# Side-chain changes in a minibinder against a DUF1840 domain-containing protein

Target, a DUF1840 domain-containing protein: MITFKSKAAQDLDVLKDFAVYVLGLVGKQLGERGVITSDELDGAIAKLEDAVSQAKQARAEHAGHFHEDEPDHAHHEVPPSLAQRVAPFLTMLREAKAQNADIHWGF

Starting binder: PSYPARRMLSSVTKLLRYGERGRGEPFSDVAKAGLFDIRWYLERSDFSEESKRRLEALISKALAASIEELYDALMEFKRELRRVIREADS

A model of the two together, with the target as the first chain:
């Protein structure tokens, strides 16, 4: 379990392999400890938004799509989208940006 | 096979087809996002706890894989998944 911390936001706990993944999307490595400084936040937000956009495009290219929703009898749960999975971290980035705060972990 | 099992098999098969088109960073990003979906279905499967542990270990291995190793890690996961499905159907 990895805890992302900022004075601007509530702590965010995620599984280690998800932390490695989401930090990789924004150009960071997990390491034993690290920081996303306030001046890096705009770039990190843009990279994460781009990754979400690319994931949506790749899914659309491979899934096919009906114009109308298929009555798929949605008694089957579906996994959250990449957008939904990263939403807490993206919110944290935006909260930190709004207050010019850093995000850190491992300290 | 159960619905979660069918989704996992379909998902990893699609990722491997995507990787046949190129195995650089775009493949790695898409494949790892797909592995989180596969893990989600595994947790909801009716497989034995032993089979879930084996498959989870292979998911973790794939998530930790380098760009050069990722395709082979996905193949290893698919092979074991097919074995587990076959065992569950017997």

All structures and changes in binding described here were computed, not measured.

## Step 1: Asp37→Ile

Binder Asp37, on helix 2, rested against target Pro79 and formed a salt bridge with target Arg85. The binder bearing Asp37→Ile was predicted to underperform the running best, still the starting design, by a wide margin. Isoleucine found no stable partner and the binder shifted position, probably because a hydrocarbon could not replace the charge pair. Asp37 stayed.

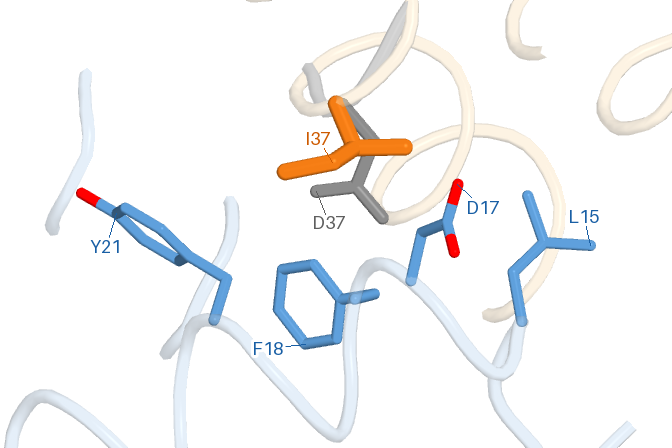
Asp37→Ile, with the old binder overlaid on the new pose, showing the old side chain in gray, the new in orange, and target Leu15, Asp17, Phe18 and Tyr21 in blue. These views use one predicted model apiece and draw its polar contacts as dashes; the text counts only contacts that most of the models share.

## Step 2: Tyr3→Gln

On binder helix 1, Tyr3 lay against target His76. With Tyr3→Gln, engagement with the target was expected to be preserved. Glutamine only grazed His76, which suggested that the ring contact contributed little. The running best kept Tyr3.

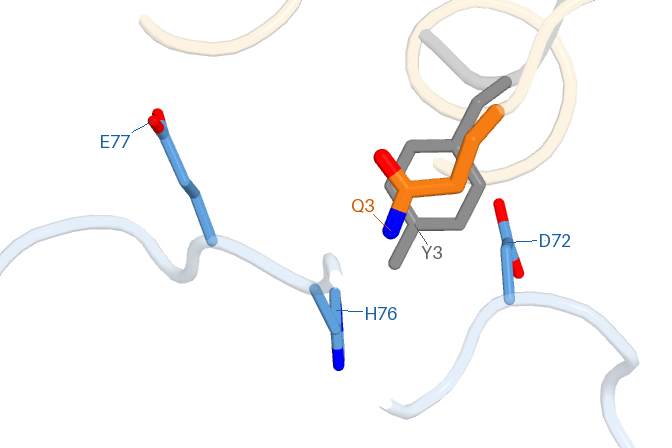
Tyr3→Gln with target Asp72, His76 and Glu77.

## Step 3: Arg39→Phe

Binder Arg39, on helix 2, formed a salt bridge with target Asp17. Arg39→Phe severely compromised predicted affinity and was dropped. Phenylalanine made no lasting contact. Binder Ser60 picked up a hydrogen bond to Asp17, but a neutral hydroxyl was apparently a poor substitute for a positive charge.

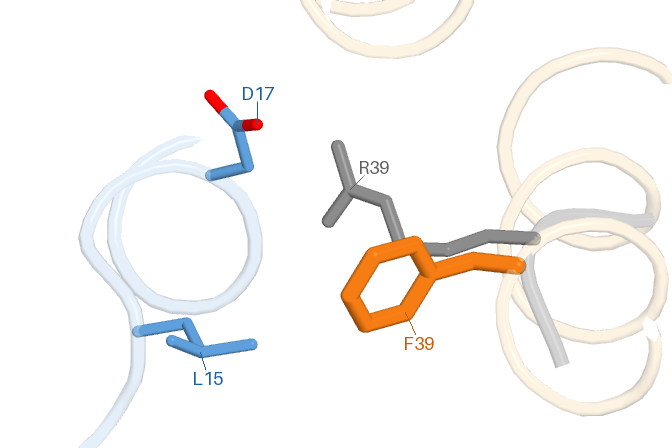
Arg39→Phe with target Leu15 and Asp17.

## Step 4: Asp37→Trp

This change put a large aromatic in place of binder Asp37, the partner of target Pro79 and Arg85. According to the structural model, Asp37→Trp greatly decreased binding, so aspartate remained. The variant could not be placed reliably on the target, leaving no contacts to interpret. As with isoleucine, losing the negative charge was a plausible cause.

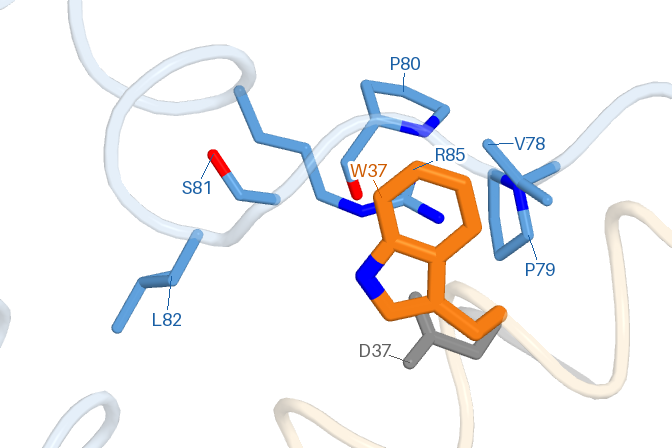
Asp37→Trp overlaid on the earlier design's pose, with target Val78 through Leu82 and Arg85.

## Step 5: Tyr3→His

Binder Tyr3, which touched target His76, was exchanged for a smaller ring. Put simply, Tyr3→His was predicted to make the binder stick about as before, and it was not adopted. Histidine maintained the His76 contact. With three side chains faring alike, this position looked tolerant.

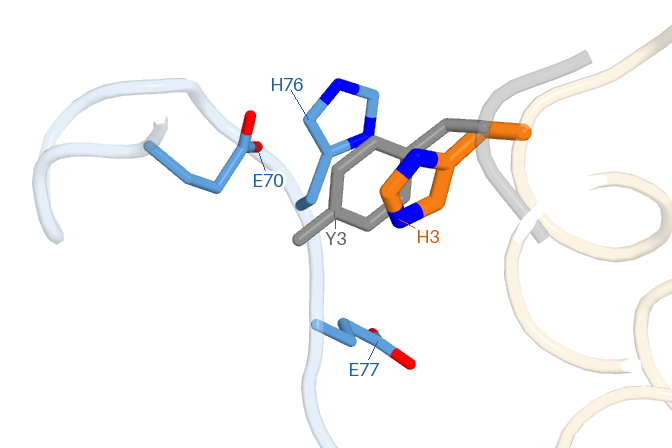
Tyr3→His with target Glu70, His76 and Glu77.

## Step 6: Ala33→Val

Binder Ala33, on helix 2, only brushed target Tyr21. In the predictions, the binder bearing Ala33→Val performed like the running best. Valine's contact with Tyr21 was just as marginal, so its extra carbons seemed to bury little new surface. Ala33 was retained.

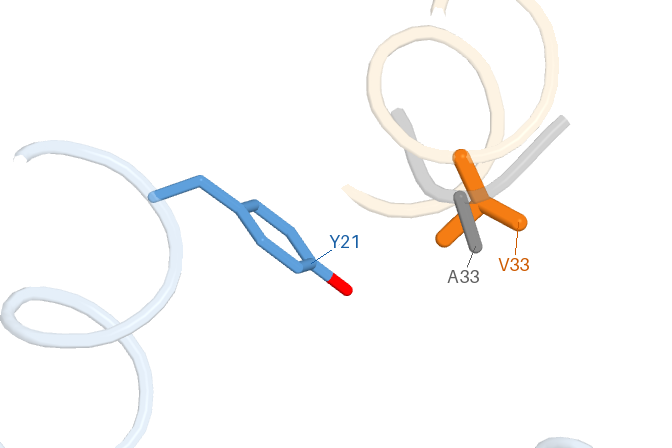
Ala33→Val with target Tyr21.

## Step 7: Lys14→Met

Binder Lys14, on helix 1, had no consistent partner on the target. Taking on Lys14→Met was expected to enhance engagement, and this variant became the running best. Methionine settled against target His62. An uncharged, flexible side chain is easier to bury than lysine, which probably helped helix 1 use this surface.

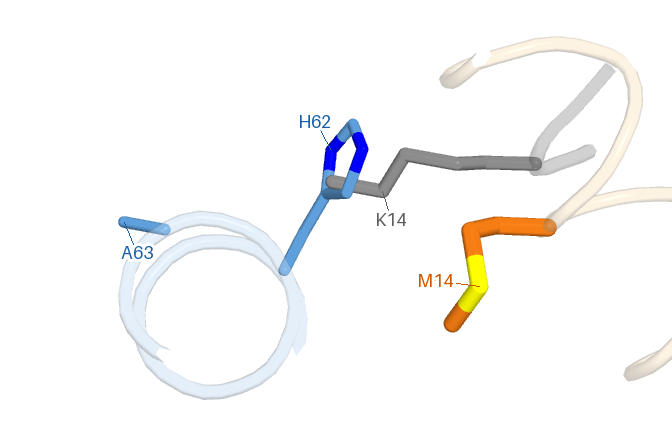
Lys14→Met with target His62 and Ala63.

## Step 8: Phe36→Trp

Binder Phe36, on helix 2, nestled among target Asp17, Phe18, Tyr21 and Arg85, with a backbone hydrogen bond to Arg85. Phe36→Trp compromised computed affinity and was not kept.

Tryptophan still touched the first three residues but lost Arg85. Binder Asp29 also lost its backbone hydrogen bond to target Tyr21, and binder Leu63 came away from target Asp17, although binder Met14 reached target His65. The larger ring probably could not fit without disturbing its neighbors.

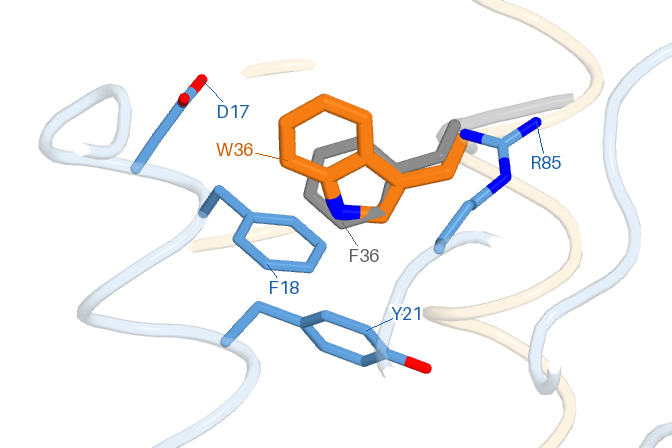
Phe36→Trp with target Asp17, Phe18, Tyr21 and Arg85.

## Step 9: Phe36→Tyr

This change added a hydroxyl to binder Phe36, in the same cluster of target Asp17, Phe18, Tyr21 and Arg85. Phe36→Tyr made the modelled binder stick far less tightly, so phenylalanine stayed.

Tyrosine hydrogen-bonded to Asp17 and to the backbones of Asp17 and Phe18, while lying against Phe18, Tyr21 and Arg85. Binder Tyr3 gained contact with target Phe66. As with tryptophan, however, the backbone bond to Arg85 and binder Leu63's contact with Asp17 disappeared. The new bonds may not have repaid the cost of stripping water from the hydroxyl and fitting it into a snug site.

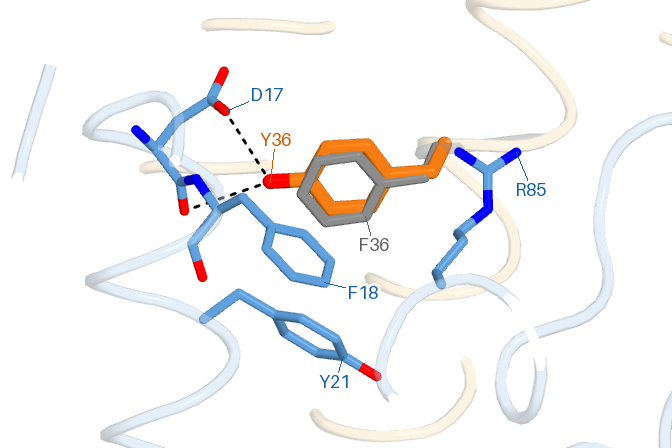
Phe36→Tyr with target Asp17, Phe18, Tyr21 and Arg85.

## Step 10: Pro26→Ser

Binder Pro26, early in helix 2, made no persistent target contact. The binder bearing Pro26→Ser was predicted to outperform the running best and replaced it, carrying Met14 along.

Serine hydrogen-bonded to target Gln54, which proline's side chain cannot do, and binder Arg21 formed a salt bridge with target Glu61. The hydroxyl probably helped directly, and removing the rigid proline may also have let nearby residues settle.

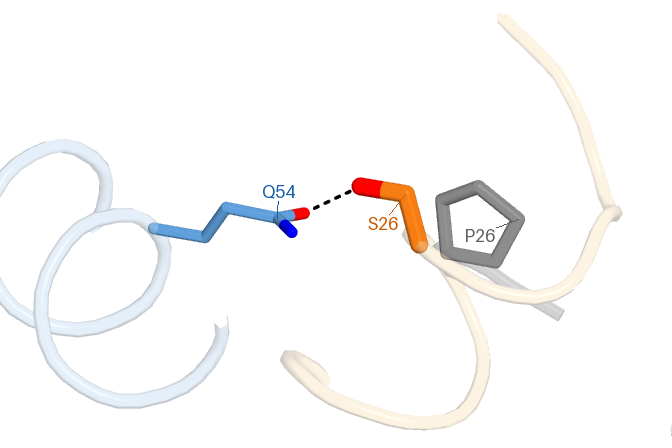
Pro26→Ser with target Gln54.

## Step 11: Tyr41→Ile

Binder Tyr41, on helix 2, leaned on target Pro79. With Tyr41→Ile, predicted engagement was preserved, and the running best was left unchanged. Isoleucine also covered Pro79, suggesting that an aromatic ring was not essential. The salt bridge from binder Arg44 to target Glu77 vanished at no evident net cost.

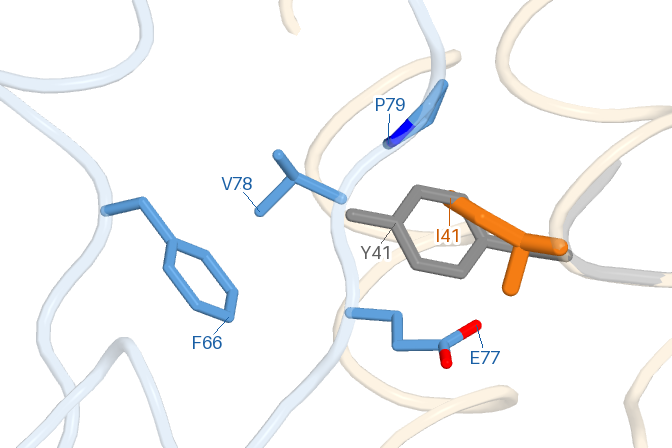
Tyr41→Ile with target Phe66, Glu77, Val78 and Pro79.

## Step 12: Arg21→Phe

Binder Arg21, on helix 1, had paired with target Glu61 since step 10. Arg21→Phe lowered predicted affinity and was discarded. Phenylalanine found nothing to hold steadily, and binder Ala33 lost a contact with target Leu82. The salt bridge therefore seemed to be doing useful work.

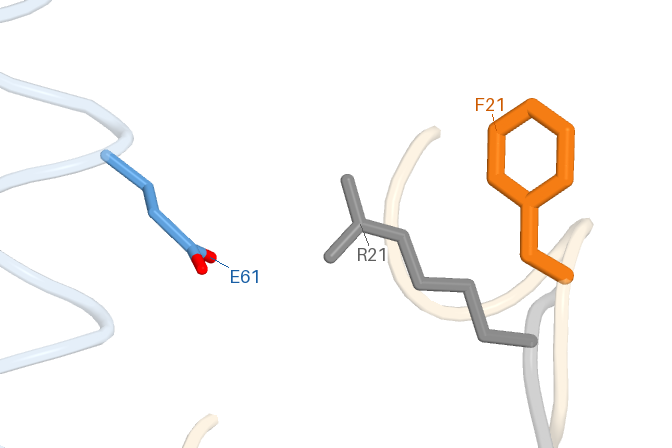
Arg21→Phe with target Glu61.

## Step 13: Trp40→Asp

Binder Trp40, on helix 2, spread across the target loop residues Glu77, Val78, Pro79 and Pro80. According to the structural model, Trp40→Asp sharply decreased binding. Aspartate kept only Pro79 from that set, while adding a salt bridge to target Arg85. Another charge pair apparently could not replace the broad surface of the indole ring. Trp40 stayed.

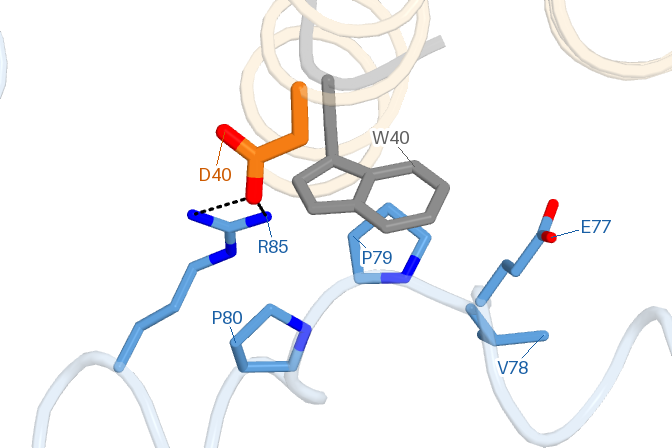
Trp40→Asp with target Glu77 through Pro80 and Arg85.

## Step 14: Met14→Phe

By now, binder Met14 lay against target His62 and His65. Met14→Phe was predicted to make the binder stick more tightly, and it joined Ser26 in the running best.

Phenylalanine gave up His65 but covered target Ala58, Glu61 and His62, and binder Ser10 gained a backbone hydrogen bond to His62. The progression from lysine through methionine to phenylalanine suggested that this face of the target helix suited a nonpolar partner, especially a flat, rigid one.

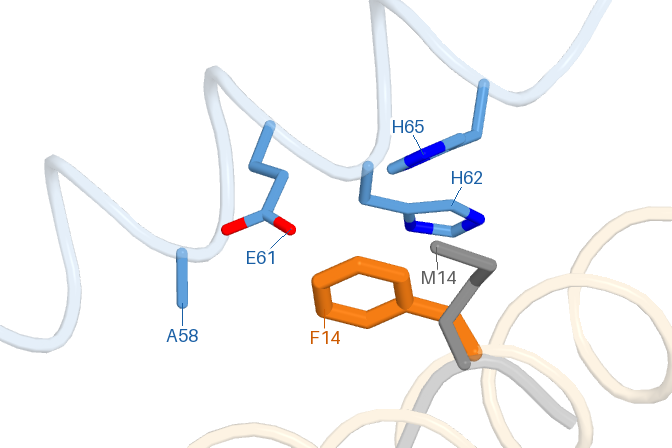
Met14→Phe with target Ala58, Glu61, His62 and His65.

## Step 15: Tyr18→Arg

Binder Tyr18, on helix 1, only skimmed target Ala58 at this stage. The binder bearing Tyr18→Arg was computed to perform like the running best, which kept tyrosine. Arginine formed a salt bridge with target Glu61, and binder Thr13 met target Phe66. Since binder Arg21 already paired with Glu61, a second positive charge may have added little.

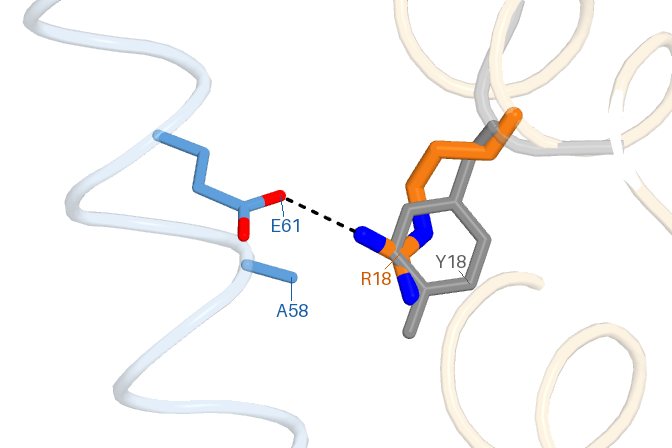
Tyr18→Arg with target Ala58 and Glu61.

## Step 16: Val30→Lys

Binder Val30, on helix 2, sat against target Gln54 and Ala58. Taking on Val30→Lys was expected to impair engagement, so valine remained.

Lysine barely reached Gln54. Although binder Tyr18 gained a hydrogen bond to target Glu61, the binder lost Ser10's backbone bond to target His62, Phe14's contact with Ala58 and Arg21's salt bridge with Glu61. A long, charged side chain probably fitted this compact site poorly and unsettled helix 1.

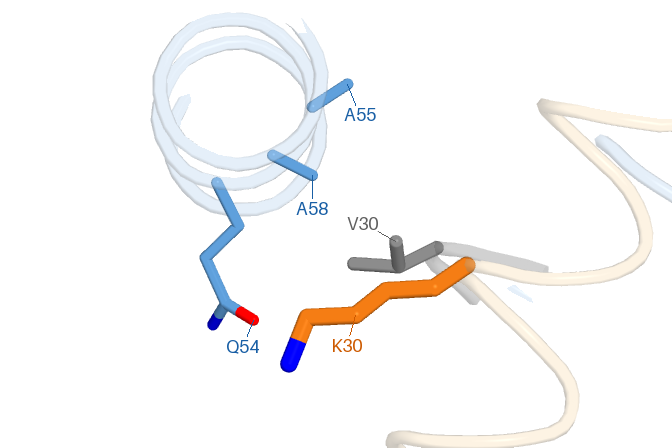
Val30→Lys with target Gln54, Ala55 and Ala58.

## The final design: Lys14→Phe and Pro26→Ser

The best design overall came from step 14 and was predicted to bind far better than the starting binder.

Final binder: PSYPARRMLSSVTFLLRYGERGRGESFSDVAKAGLFDIRWYLERSDFSEESKRRLEALISKALAASIEELYDALMEFKRELRRVIREADS

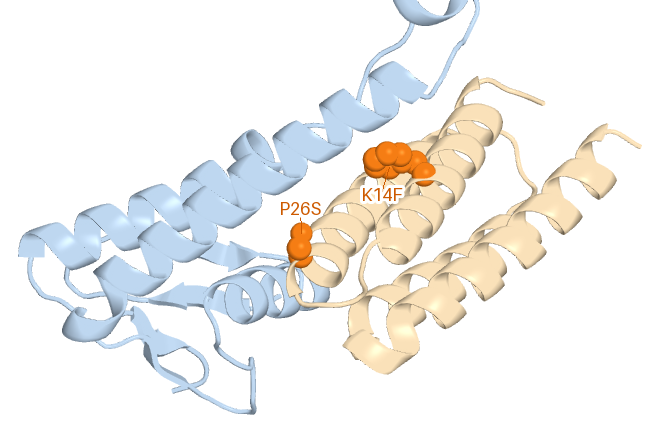
The final complex, with the target in pale blue, the binder in pale orange, and binder Phe14 and Ser26 as orange spheres.

## What this target wants from a binder

The predictions favored an interface centered on binder helix 2. Phe36 fitted among target Asp17, Phe18, Tyr21 and Arg85, while the broad ring of Trp40 covered the target loop from Glu77 to Pro80. Complementary charges flanked them, with acidic Asp37 facing target Arg85 and, in the final design, target Arg59, and basic Arg39 facing target Asp17.

Along the target helix from Gln54 to His62, the predictions favored a nonpolar ring at binder position 14, a positive charge at 21, a small hydrogen-bonding residue at 26 and a compact nonpolar one at 30. Binder positions 3, 18, 33 and 41 tolerated the changes tried, without benefit.

The predictions argued against replacing the binder's charges at 21, 37 or 39 with hydrophobic groups, enlarging Phe36 even by a hydroxyl, trading Trp40 for a small acid, or putting lysine at 30. New hydrogen bonds and salt bridges did not rescue predicted binding when those contacts were disrupted.